Changing a minibinder against a Rhizobiaceae helix-turn-helix transcriptional regulator

Target sequence: MVAATLSADNDNLPDRLLKLRDVRCMTSLGTSTIYRKMKDGSFPRPRQLSEACVRWRESEIMDWIRALPAAA

Starting minibinder, 75 residues: SVKETIEILREVAEEAAKQNGIELDPDSPRVYINYDDDNDETIYVYIIKGKGATIYVFYDEKEDNITYEVDVDPQ

The target, a helix-turn-helix transcriptional regulator from Rhizobiaceae, offers a strand running from Cys53 to Arg55, a nonpolar patch including Leu20, Tyr35 and Met38, and positive charges at Lys19, Arg21, Arg36 and Lys39. The binder's first strand pairs with the backbone of target Val54, while its other strands face the target's helices. However plausible they look, all structures and binding outcomes here are computed, not measured.

Step 1. The binder takes glutamine in place of Asp38, and predicted affinity worsens. This loop aspartate forms a salt bridge with target Lys19, which a neutral amide cannot do. Lost attraction is a likely cause, although the variant cannot be placed reliably on the target.

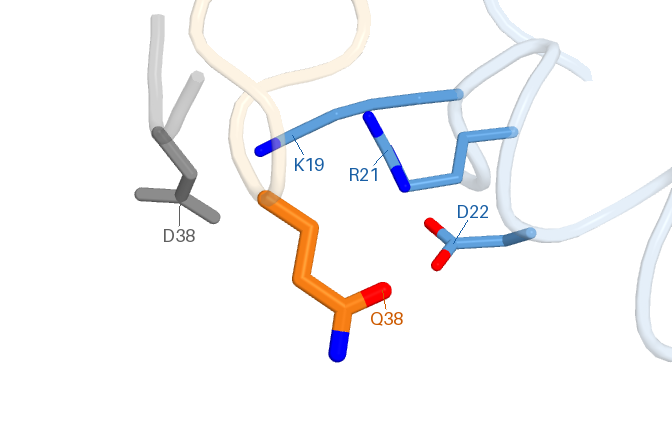
Glutamine in place of Asp38, overlaid on the earlier pose, with the old side chain gray, the new one orange, and target Lys19, Arg21 and Asp22 blue. Only one of the repeated predictions is pictured each time, with dashes for its possible hydrogen bonds; the text follows the consensus of the predictions, so the two can differ.

Step 2. Tyrosine in place of Asp37 is evaluated, and the computed call is unfavorable. Asp37, in the same loop, also pairs with target Lys19. The variant's position is uncertain, so the missing charge and the added bulk cannot be told apart as causes.

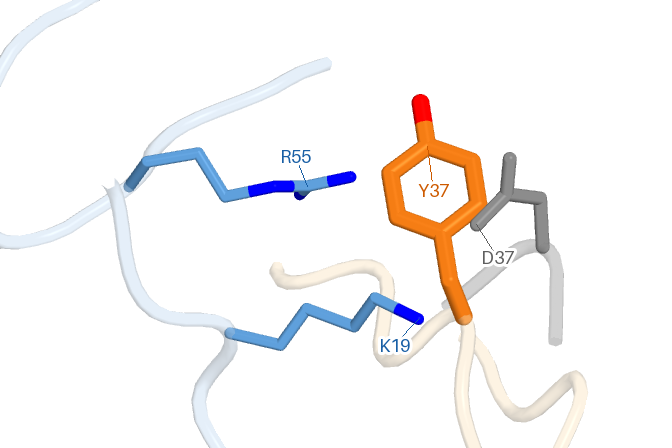
Tyrosine in place of Asp37, overlaid on the earlier pose, with target Lys19 and Arg55.

Step 3. With threonine in place of Phe58, the expected strength of binding shrinks. The ring, on the binder's third strand, rests against target Thr31 and Ser32. Threonine is probably too small to cover that helical surface, and no dependable complex emerges.

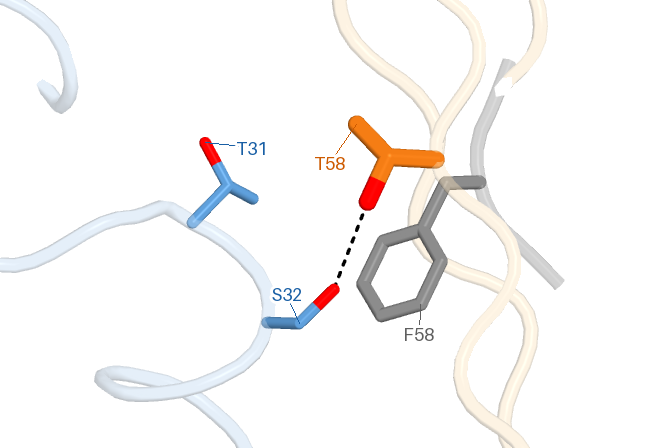
Threonine in place of Phe58, beside target Thr31 and Ser32.

Step 4. Next comes isoleucine in place of Asn39, and modelled binding is stronger than that of the starting design. The loop asparagine only grazes target Arg21, whereas isoleucine packs against it, plausibly using the arginine's hydrocarbon stem. Arg21 also switches its salt bridge from binder Glu41 to Asp38. The change is carried forward.

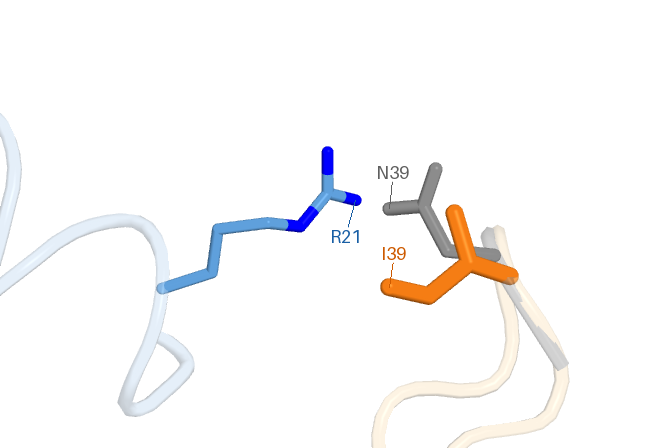
Isoleucine in place of Asn39, beside target Arg21.

Step 5. A binder with glutamate in place of Asp36 is predicted to be far weaker than the best design so far. Asp36, on the first strand, lies against target Lys19 and forms salt bridges with it and Arg21. Glutamate keeps the charge yet yields no convincing placement, suggesting that side-chain length matters here.

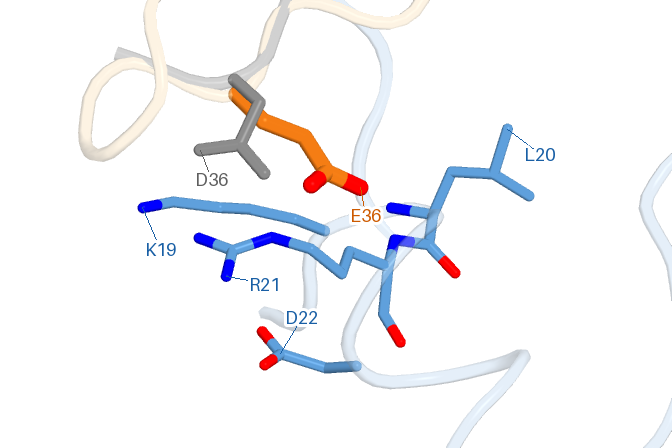
Glutamate in place of Asp36, overlaid on the earlier pose, with target Lys19, Leu20, Arg21 and Asp22.

Step 6. The short version for tyrosine in place of Asp36: far worse binding is expected. A neutral ring cannot replace the salt bridges to target Lys19 and Arg21, and the bound arrangement is unresolved. Together with step 5, this points to a need for a short, acidic side chain.

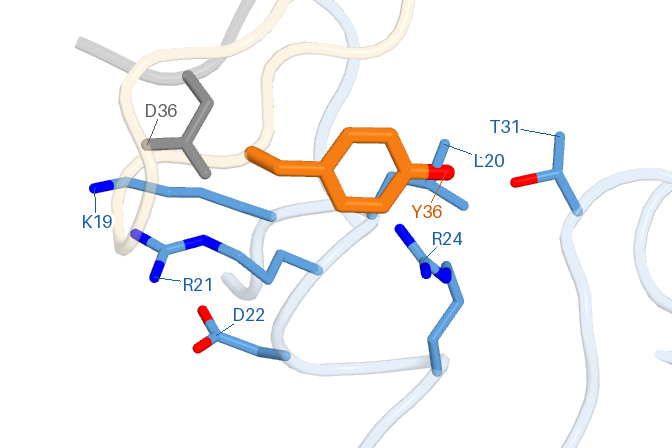
Tyrosine in place of Asp36, overlaid on the earlier pose, with target residues including Lys19, Arg21 and Arg24.

Step 7. The binder takes proline in place of its own Tyr35, and predicted affinity improves greatly. Both residues touch target Cys53 and make a backbone hydrogen bond to Arg55, while binder Asp37 loses its salt bridge to target Lys19. These contacts do not explain the gain; proline may hold the first strand in a suitable shape. It joins Ile39 in the best design so far.

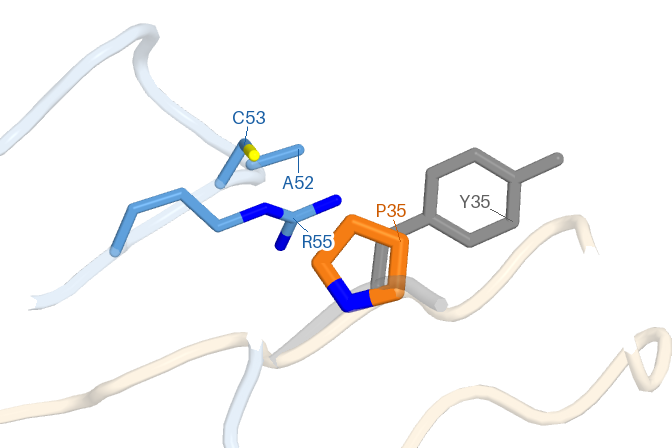
Proline in place of binder Tyr35, beside target Ala52, Cys53 and Arg55.

Step 8. Leucine in place of Glu69 is evaluated, and the computed call is strongly unfavorable. From the fourth strand, glutamate hydrogen-bonds to target Ser32 and pairs with the charge of Arg36. Leucine can do neither, which may be why the variant finds no clear docking position.

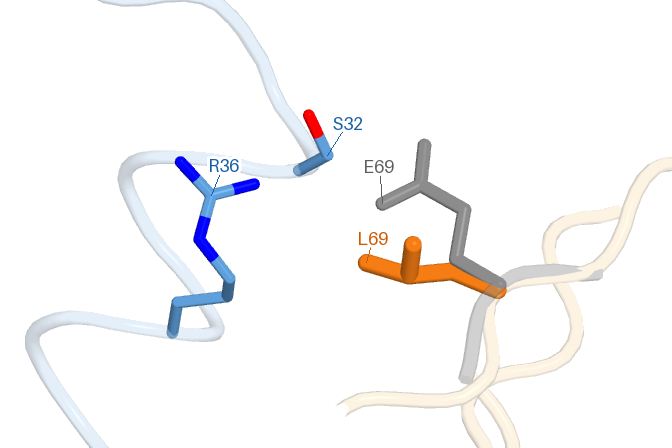
Leucine in place of Glu69, beside target Ser32 and Arg36.

Step 9. With serine in place of Ile33, expected binding strength falls sharply. Ile33 leans on target Ala52 and pairs backbone to backbone with Val54. The variant's geometry is uncertain, but serine offers less nonpolar surface and favors strands less, so it may undermine both interactions.

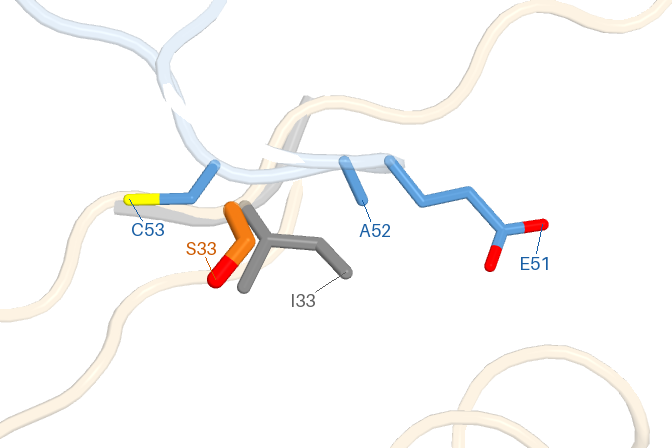
Serine in place of Ile33, beside target Glu51, Ala52 and Cys53.

Step 10. The next variant has aspartate in place of Asn34, and its modelled binding is far weaker than that of the best design so far. This first-strand asparagine sits against target Leu20 and hydrogen-bonds to target Tyr35. Aspartate has a similar shape, but probably pays for bringing a charge beside leucine and giving up a hydrogen-bond donor. Its own contacts cannot be established.

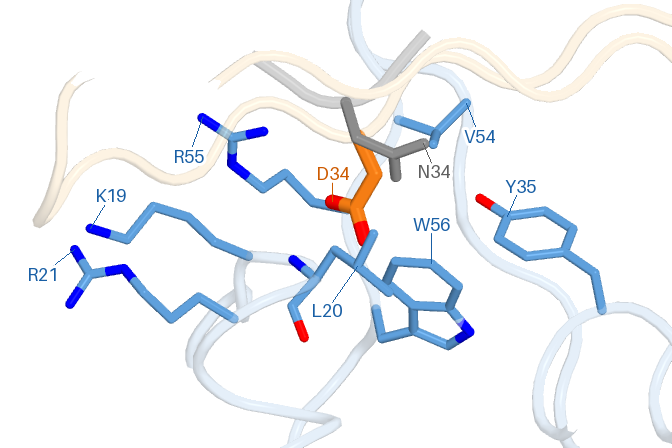
Aspartate in place of Asn34, overlaid on the earlier pose, with target residues including Leu20, Tyr35 and Val54.

Step 11. A binder with serine in place of Asn34 is predicted to be far weaker than the best design so far. No trustworthy placement results. Serine is neutral but may be too short to reach target Leu20 and Tyr35, so both changes here suggest that the amide itself matters.

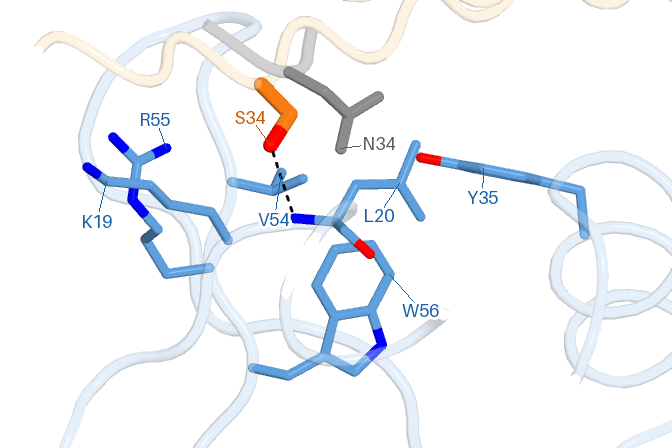
Serine in place of Asn34, with target residues including Leu20, Tyr35 and Trp56.

Step 12. In brief, aspartate in place of Pro35 is expected to bind far worse. Proline contacts target Cys53 and Arg55, whereas the variant has no well-defined bound position. Any attraction to Arg55 apparently fails to make up for the packing or backbone restraint that proline provides.

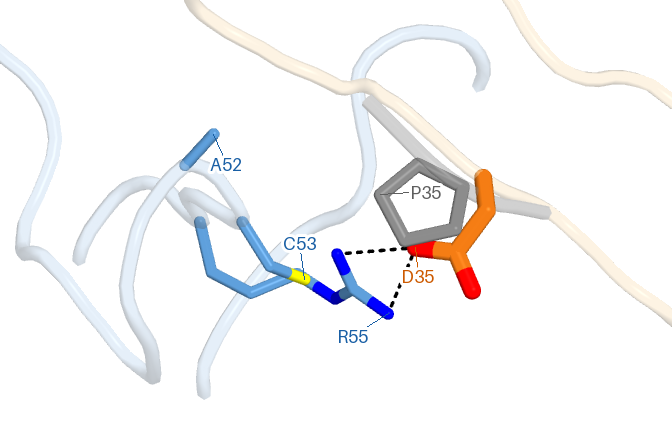
Aspartate in place of Pro35, beside target Ala52, Cys53 and Arg55.

Step 13. The binder takes leucine in place of Ile39, and predicted affinity worsens. Both loop side chains rest on target Arg21, so the contacts leave the difference unexplained. Isoleucine, which branches closer to the backbone, may fit better, and it stays.

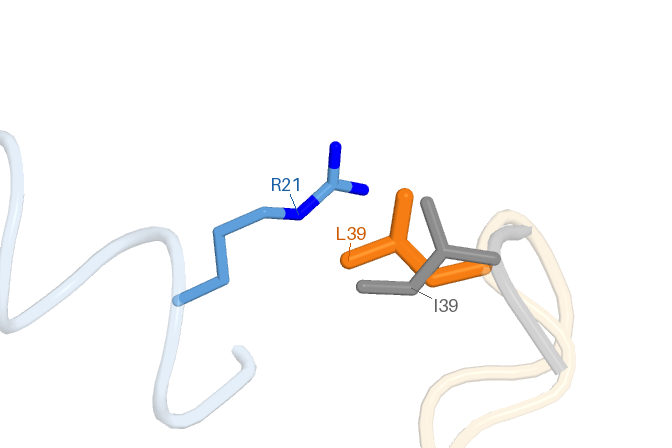
Leucine in place of Ile39, beside target Arg21.

Step 14. Valine in place of Arg30 is evaluated, and the computed call is strongly unfavorable. Arg30, on the first strand, lies near the like charge of target Arg45. Valine removes that apparent repulsion and makes no lasting target contact, while binder Ile33 gains a backbone hydrogen bond with target Ala52. None of this accounts for the loss; perhaps arginine supports the binder's own fold.

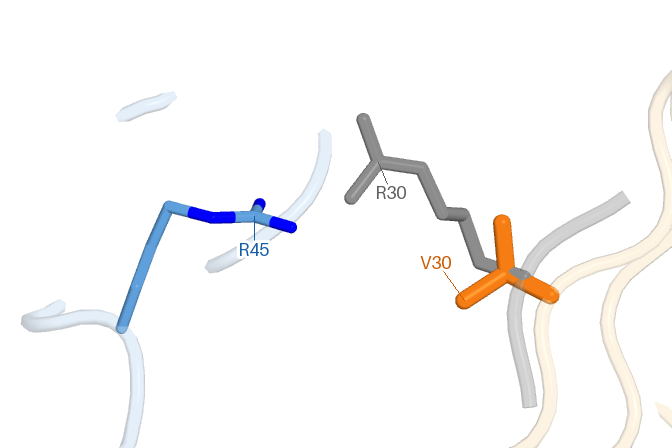
Valine in place of Arg30, with target Arg45.

Step 15. With glutamate in place of Lys49, the expected strength of binding grows. The second-strand lysine has no consistent target partner, but glutamate settles against target Lys39. Reversing the charge plausibly suits this positive surface, although no salt bridge appears between them. The change is kept.

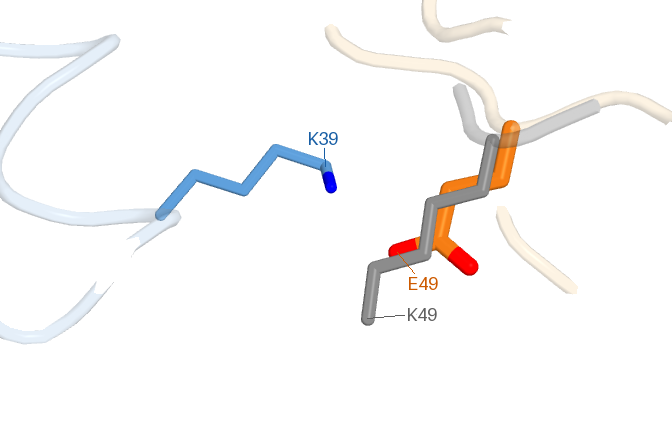
Glutamate in place of Lys49, with target Lys39.

Step 16. Here the variant has threonine in place of Ile43, and its modelled binding is far weaker than that of the best design so far. Either residue reaches target Leu20 from the second strand, but threonine is smaller and more polar, probably a poorer match. Binder Thr54 also loses its hydrogen bond to target Lys39, which may contribute.

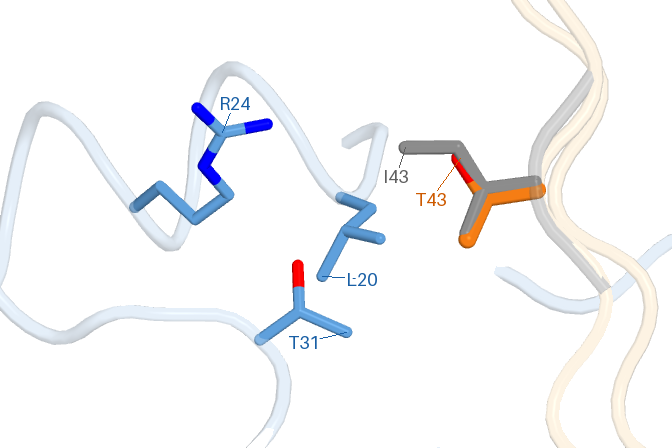
Threonine in place of Ile43, beside target Leu20, Arg24 and Thr31.

The best design overall has isoleucine in place of Asn39, proline in place of Tyr35 and glutamate in place of Lys49. It is predicted to bind far better than the start, with a confidently modelled interface.

Final sequence: SVKETIEILREVAEEAAKQNGIELDPDSPRVYINPDDDIDETIYVYIIEGKGATIYVFYDEKEDNITYEVDVDPQ

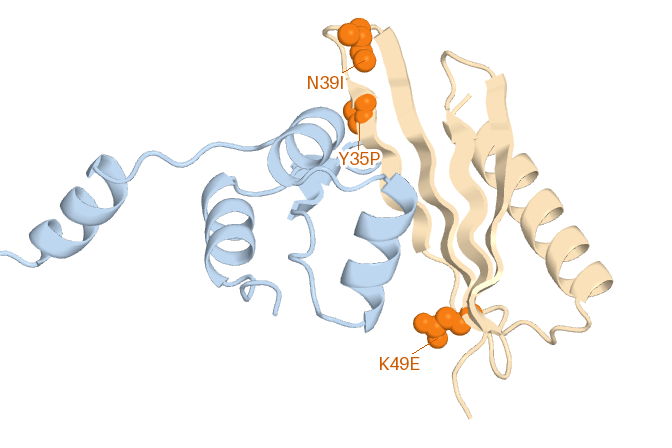
The whole final complex, with the target pale blue, the binder pale orange and the changed side chains as orange spheres.

The predictions favor a binder whose first strand lies along the target's strand, with nonpolar Ile33, the amide of Asn34 and proline at position 35. Binder Tyr32 and Tyr56 add aromatic packing against target Tyr35, though neither is varied. Nonpolar cover is preferred at binder Ile43 over target Leu20, Phe58 over target Thr31 and Ser32, and Ile39 against target Arg21.

Around this core, the predictions favor acidic binder residues: Asp36 and Asp38 facing target Lys19 and Arg21, Glu69 facing target Arg36, and Glu49 beside target Lys39. They argue against neutralizing the salt-bridging acids, lengthening Asp36, replacing Asn34, or exchanging the nonpolar contacts for small polar side chains. They also favor arginine over valine at binder position 30, despite the like charge nearby.